Sequence variants of a minibinder against a Fusobacteriales protein kinase

The surface this binder covers on a protein kinase from Fusobacteriales centers on a helix and its neighboring loops, where leucine and valine side chains sit among lysines and arginines. The binder is a helical protein of 87 residues. All structures and outcomes here are computed, with no measured affinities behind them.

Target: MKEDIFLRYFYEDYERMFEIIKNHKNKRIIFKSEIEGNKYYIKKYVLKGRKVLSVKVGLKRDKASHYKFISNKLKKLRVNHVEPYYIKTITKSLLNIESILVTREEGTKTVEDFIMDFKEHQKIFKVFFDTFIFLCKNGIYCTDYNLSGMLVNEKNELLLIDFDSYKTKFYLSKKFKKRVIDGLINGYKAENYYSCKEFQEYCEKELKRVLEKLKWNF

Starting binder: QSLLERLEQFQFDEGGSSGELLAQFVRFAQGAKQVVDQIFADIDAPAALDQGRRVIALSNRVRAKARSFGFSRYEMDEAFLDAEARQ

Here is the predicted structure of the unmutated complex.
């Protein structure tokens, strides 16, 4: 079965067998694969030590299960995102679990890639901020909401990716609200932000609108 | 008596409302967090692996009981995630 192909990422000498895009100290490894003309990203998470106990008890989700959890909420809200194609978590030992998240390649550009063409693509950035407002109004918060977390596909459709910093809450402290807003501010201040005055002015206006729409005061 | 041994004595007071049962589950989740933190403080101790296995088994049994009351996976997950976040 096609899903069995992805189980190989747990056991095989993948450094020789698979194309690695990014490797963060063998804790987070991103692979690219093409199967029957379809391109996939495989994100492997290695969790060792005491944090495994928190996952096994239920105090935390593994990263692949967390992505699915957020994806299910976004799907019910009809928010465009890259859905998980396959997820799997295995227990290697009491203090070692590994998780795999597989997604299809849905695009190669993000909203960040359009900063220098801001005047021609203002609608993309409006969607970025409107989506943030919508998520917050529906109890979904990201503490690292940034321009590279939203793909722009070949049809100019926008899709959320990377839910590692997404959280759901029913009660919000003032401190948590500030973390969410600081994440948005840091998130739109990508490198090219400093080279585009029109974008800077736009983001400052949009931040005021975000705070007004959410009724968040600091 | 250890935190784990006290937590292992947890039982629902089933005469309560759904809200009261959920509050009891939330307190269990908070206790589970405390036990996990205690295990982490001495993770190299010979007993840590056994204590880890016991708290996992306990959590699974209590969550199964809570599900028999009609609590969703979502409600139980939120209680545990909230307990983790408040520390």
């Amino acid at each position: 079965m096609k899903e069995d192909i992805f189980l190989r990422y747990f056991y095989e000498d993948y450094e020789r067998m698979f194309e690695i895009i990014k490797n963060h100290k063998n804790k987070r490894i991103i692979f690219k694969s093409e199967i029957e003309g379809n391109k996939y990203y495989i994100k492997k998470y290695v969790l060792k030590g005491r944090k495994v106990l928190s996952v096994k008890v239920g105090l935390k989700r593994d990263k692949a299960s967390h992505y699915k959890f957020i994806s299910n909420k976004l799907k019910k809200l009809r928010v465009n995102h890259v859905e998980p194609y396959y997820i799997k978590t295995i227990t290697k030992s009491l203090l070692n679990i590994e998780s795999i998240l597989v997604t299809r390649e849905e695009g190669t550009k993000t909203v960040e890639d359009f900063i220098m063409d801001f005047k021609e693509h203002q609608k993309i950035f409006k969607v970025f901020f409107d989506t943030f407002i919508f998520l917050c109004k529906n109890g979904i918060y990201c503490t690292d909401y940034n321009l590279s977390g939203m793909l722009v596909n070949e049809k100019n459709e926008l899709l959320l990716i990377d839910f590692d910093s997404y959280k759901t809450k029913f009660y919000l402290s003032k401190k948590f609200k500030k973390r969410v807003i600081d994440g948005l501010i840091n998130g739109y201040k990508a490198e090219n932000y400093y080279s585009c005055k029109e974008f800077q002015e736009y983001c400052e206006k949009e931040l005021k609108r975000v705070l007004e729409k959410l009724k968040w005061n600091f | 008596q250890s935190l784990l041994e006290r937590l292992e004595q947890f039982q629902f007071d089933e005469g309560g409302s759904s809200g009261e049962l959920l509050a009891q589950f939330v307190r269990f989740a908070q206790g589970a967090k405390q036990v996990v933190d205690q295990i982490f403080a001495d993770i190299d101790a010979p007993a840590a692996l056994d204590q880890g296995r016991r708290v996992i088994a306990l959590s699974n049994r209590v969550r199964a009981k809570a599900r028999s009351f009609g609590f969703s996976r979502y409600e139980m997950d939120e209680a545990f995630l909230d307990a983790e976040a408040r520390q």

Each design is made from, and compared with, the best so far, called the reference. Mutations always belong to the binder.

Taken alone, the Phe40Asp variant is predicted to bind more tightly than the starting design. In binder helix 2, Phe40 rests against target Arg50 and Leu53, while aspartate keeps only Arg50. A negative charge near arginine could help, but no salt bridge appears, so the explanation is uncertain. This becomes the reference.

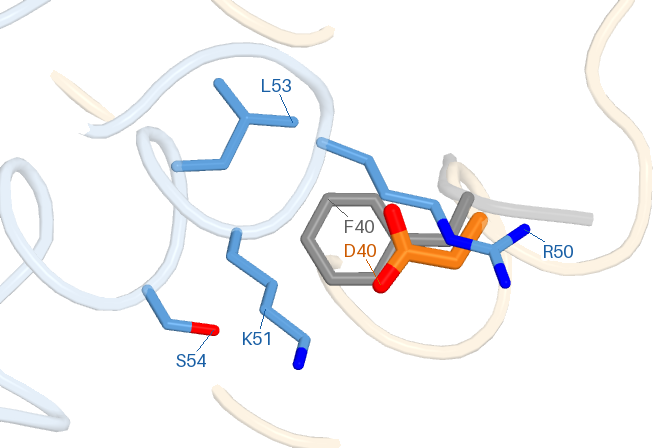
Phe40Asp beside target Arg50 and Leu53, with the old side chain gray, the new one orange and target residues blue. These views use one predicted model apiece and draw its polar contacts as dashes; the discussion ignores those that don't recur across predictions.

For Ile39Gln/Leu81Lys, the predicted effect is strongly unfavorable. Ile39 in helix 2 lies against target Leu53, and Leu81 in helix 4 grazes target Leu59, Lys60 and Arg61. The variant cannot be placed reliably. Losing a hydrophobic contact or bringing lysine toward positive residues could each hurt, and neither mutation is kept.

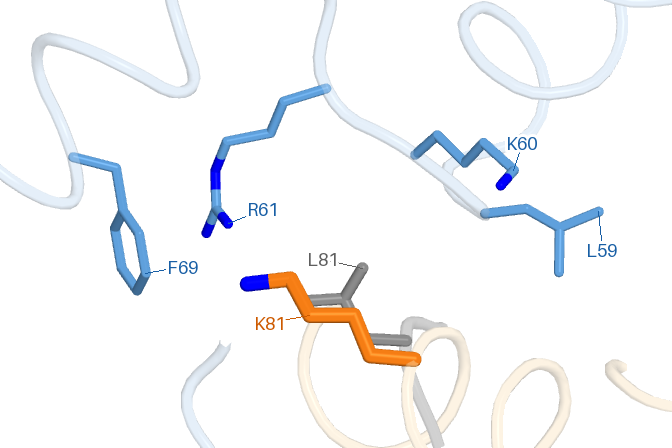
Leu81Lys with target Leu59, Lys60, Arg61 and Phe69.

Binding under Leu49Val/Arg53Met/Asn60Leu is predicted to be impaired. In helix 3, Leu49 meets target Leu94 and Leu95, binder Arg53 also meets that Leu94, and Asn60 has no lasting contact. Disturbing the fit to these loop leucines may be the cost, but there is no dependable bound structure to check. The reference stands.

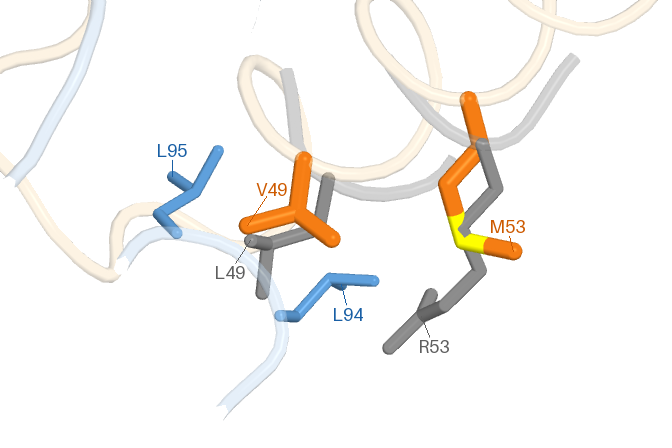
Leu49Val and Arg53Met with target Leu94 and Leu95.

Given Tyr74Arg/Asp77Leu, the design is expected to surpass the reference by a wide margin. Asp77 in helix 4 pairs with target Arg61 in the starting model but has no stable partner in the reference. Leucine there settles against target Leu59 and Arg61, probably burying nonpolar surface. Arg74 keeps tyrosine's contact with target Phe69, though it brings positive charge close to target Lys73 and Lys76. Among other shifts, binder Arg63 gains a hydrogen bond to the backbone of target Lys56. Both mutations carry forward, their contributions unresolved by this comparison.

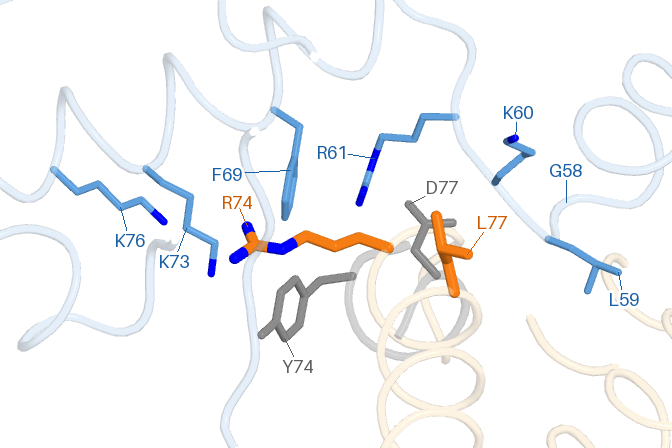
Tyr74Arg/Asp77Leu with target Leu59, Arg61, Phe69, Lys73 and Lys76.

On its own, Ile43Val is predicted to bind about as tightly as the reference. Shortening this loop residue removes its contact with target Leu95, while binder Val36 and Ala41 pick up target Val57 and Arg50, respectively. These changes may offset each other. Ile43 stays.

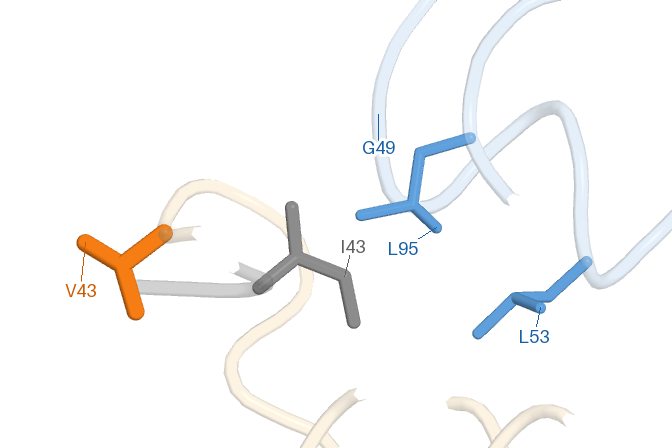
Ile43Val with target Gly49, Leu53 and Leu95.

The computed effect of Arg74Asp is favorable. Aspartate still touches target Phe69, removes the like-charge encounter with target Lys73 and Lys76, and forms a salt bridge with target Arg61. Binder Glu78 also gains a hydrogen bond to target Thr168, and Leu77 reaches target Lys60. An acid seems to suit this basic neighborhood better than arginine, and Asp74 joins the reference.

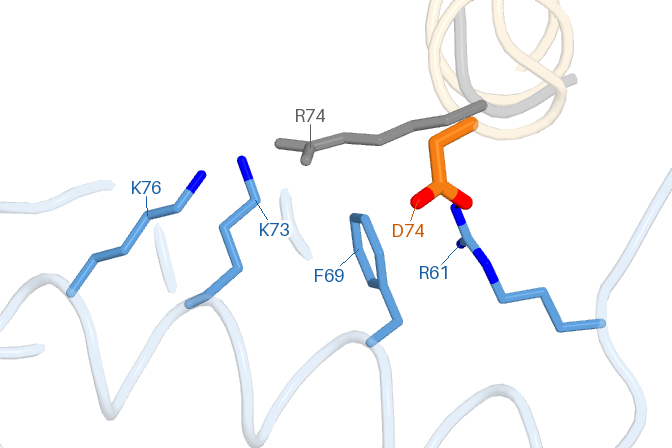
Arg74Asp with target Arg61, Phe69, Lys73 and Lys76.

Modelled binding is preserved with Gly52Ile. Glycine in helix 3 only brushes target Leu53, whereas isoleucine packs against target Leu53, Leu94 and Leu95. However, binder Ile39 loses target Leu53 and binder Leu49 loses target Leu94, so the added bulk may simply trade one set of contacts for another. The reference is unchanged.

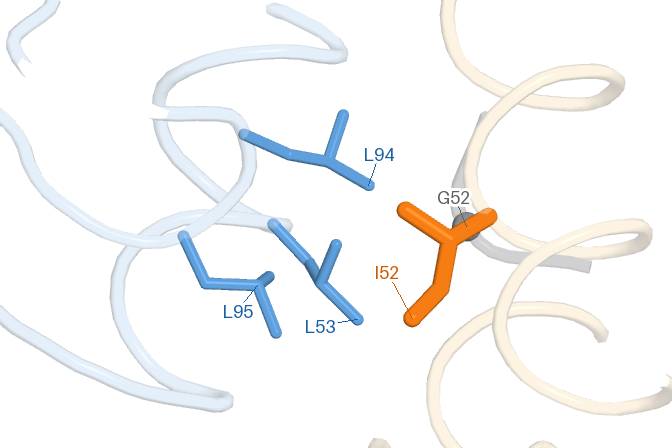
Gly52Ile with target Leu53, Leu94 and Leu95.

With Asp40Phe/Gly52Ile/Arg73Asp, the design is expected to outperform the reference. Asp40 scarcely reaches target Arg50 by now, while the restored phenylalanine covers target Gly49, Arg50, Leu53 and Leu95. Ile52 again meets the target leucines, and binder Asp37 gains a salt bridge to target Arg50. Binder position 73 makes no persistent contact either way, although its charge reversal could suit a positive surface. Since removing Phe40 is favored earlier and Ile52 alone is neutral, the gain may come from their combination, the changed background or Asp73. All three carry forward.

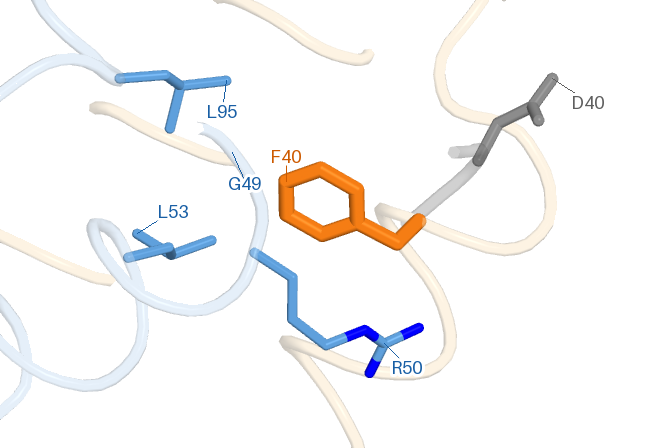
Asp40Phe with target Gly49, Arg50, Leu53 and Leu95.

By itself, Val55Ile may well match the reference in predicted affinity. Both side chains lie against target Leu53 and Val57 from helix 3, so the extra carbon finds no new partner. Val55 stays.

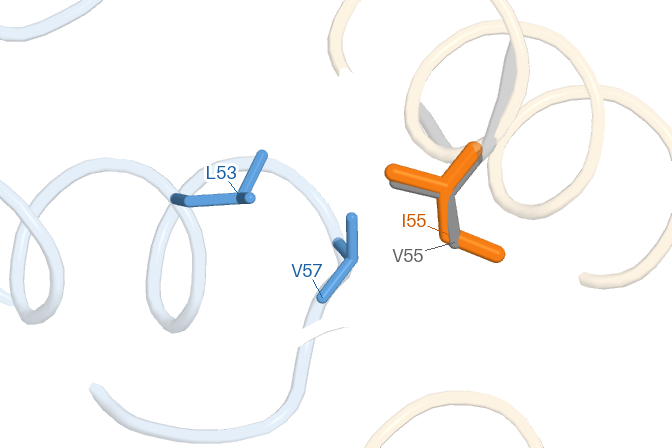
Val55Ile with target Leu53 and Val57.

For Lys65Ile, the predicted effect is neutral. Neither side chain at this helix 3 position holds a contact with the target, which probably explains the indifference. The mutation is dropped.

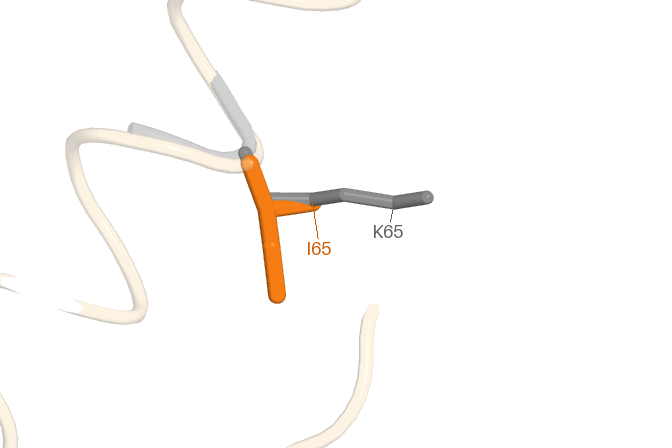
Lys65Ile, with no target residue near enough to draw.

Under Phe40Trp/Val55Tyr/Ala85Phe, binding is predicted to weaken. Trp40 and Tyr55 each lose target Leu53 while keeping their other partners, and binder Ile56 loses it too. In helix 4, Phe85 lies against target Lys169, Phe170 and Tyr171, a loop that alanine hardly reaches. The larger rings at 40 and 55 may spoil the fit around target Leu53, but no single mutation can be blamed. None is kept.

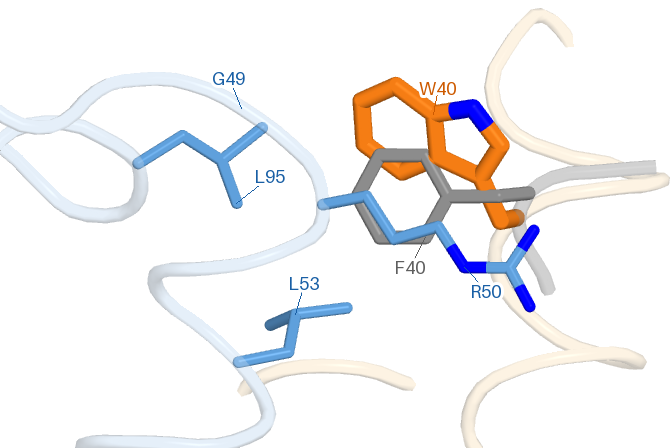
Phe40Trp with target Gly49, Arg50, Leu53 and Leu95.

Given Gln11Glu/Phe25Tyr/Asp82Glu, the design is expected to roughly equal the reference. Loop position 11 stays out of contact, and Tyr25 in helix 2 newly skims target Val57 and Gly58. Glu82 in helix 4 keeps aspartate's contact with target Phe170 and adds hydrogen bonds to the backbone of that residue and target Tyr171, without evident benefit. The reference stands.

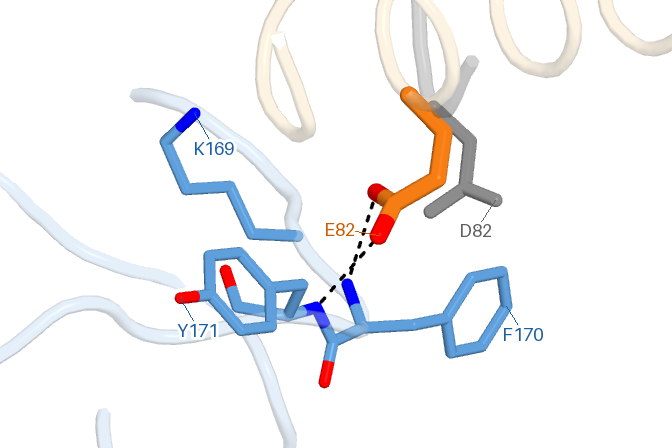
Asp82Glu from the triple mutant, with target Lys169, Phe170 and Tyr171.

Taken alone, Leu77Asn is predicted to bind less tightly than the reference. Leucine's packing against target Leu59, Lys60 and Arg61 gives way to hydrogen bonds with target Arg61 and the Gly58 backbone. Because the two side chains are similar in size, this suggests that nonpolar character matters here. Leu77 stays.

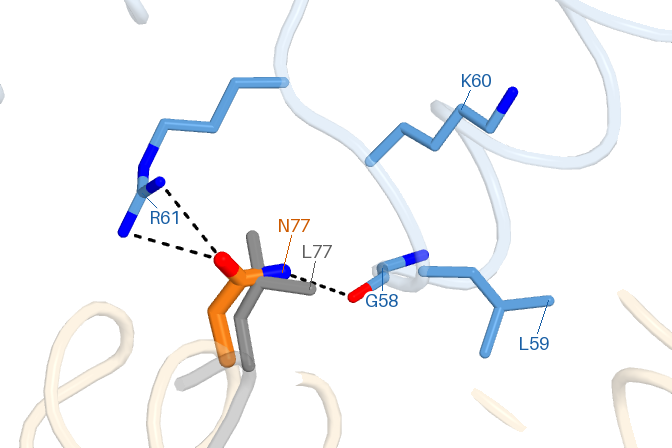
Leu77Asn with target Gly58, Leu59, Lys60 and Arg61.

Asp82Glu by itself has a neutral computed effect. It retains the contact with target Phe170 and adds a hydrogen bond to its backbone. Such a bond may only replace one to water, and Asp82 is retained.

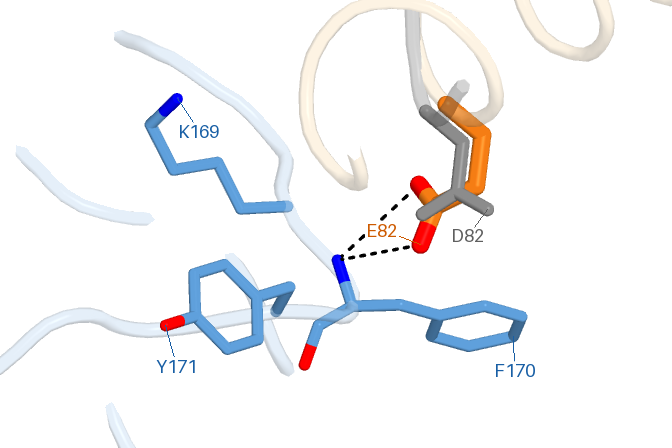
Asp82Glu alone, with target Lys169, Phe170 and Tyr171.

Under Leu77Asp, predicted binding is severely impaired. Aspartate forms a salt bridge with target Arg61 but gives up target Leu59 and Lys60. Binder Asp74 loses its own bridge to that arginine, and binder Arg63 loses its hydrogen bond to target Lys56. The acids may compete for one partner while hydrophobic packing is sacrificed. Leucine remains.

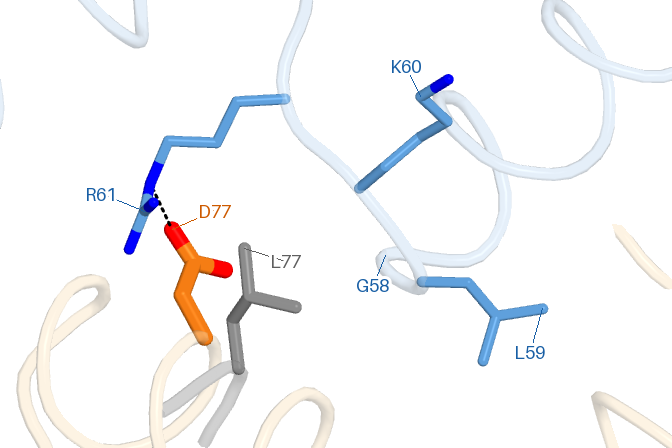
Leu77Asp with target Gly58, Leu59, Lys60 and Arg61.

With Asn60Tyr, the design is expected to bind about as well as the reference. Asparagine in helix 3 only just reaches target Lys56, and tyrosine finds no consistent partner, so little seems at stake. Asn60 stays.

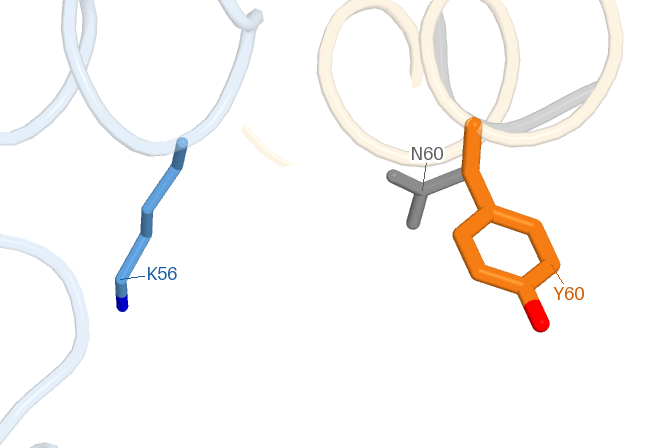
Asn60Tyr with target Lys56.

The best design overall comes from the Asp40Phe/Gly52Ile/Arg73Asp step. It differs from the start by Gly52Ile/Arg73Asp/Tyr74Asp/Asp77Leu and is predicted to bind far better, with a confidently modelled interface.

Final binder: QSLLERLEQFQFDEGGSSGELLAQFVRFAQGAKQVVDQIFADIDAPAALDQIRRVIALSNRVRAKARSFGFSDDEMLEAFLDAEARQ

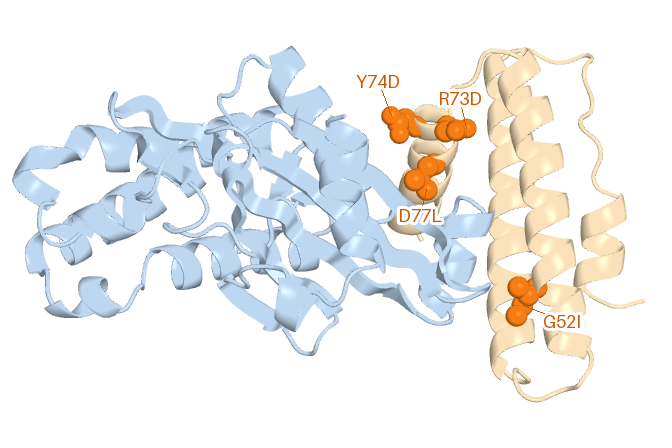
The final complex, with the target pale blue, the binder pale orange and side chains that differ from the start as orange spheres.

Against this target, the predictions favor a hydrophobic center bordered by acids. Binder Val36, Phe40, Ile52, Val55 and Ile56 gather around target Leu53, with Phe40 and Ile52 extending to the target's leucine loop, although position 40 also accepts aspartate. Binder Ser59 and Arg63 hydrogen-bond to the target backbone. The clearest preference is leucine at binder position 77, against target Leu59, Lys60 and Arg61. Acids fit at binder 74 and 78, facing target Arg61, and at binder 37, facing target Arg50.

The predictions disfavor asparagine or aspartate at binder 77, arginine in place of aspartate at 74, and the combination of larger aromatics at 40, 55 and 85. The grouped mutations at 39 and 81, and at 49, 53 and 60, also fare poorly. An added hydrogen bond or salt bridge does not by itself improve predicted binding, least of all when it replaces nonpolar packing.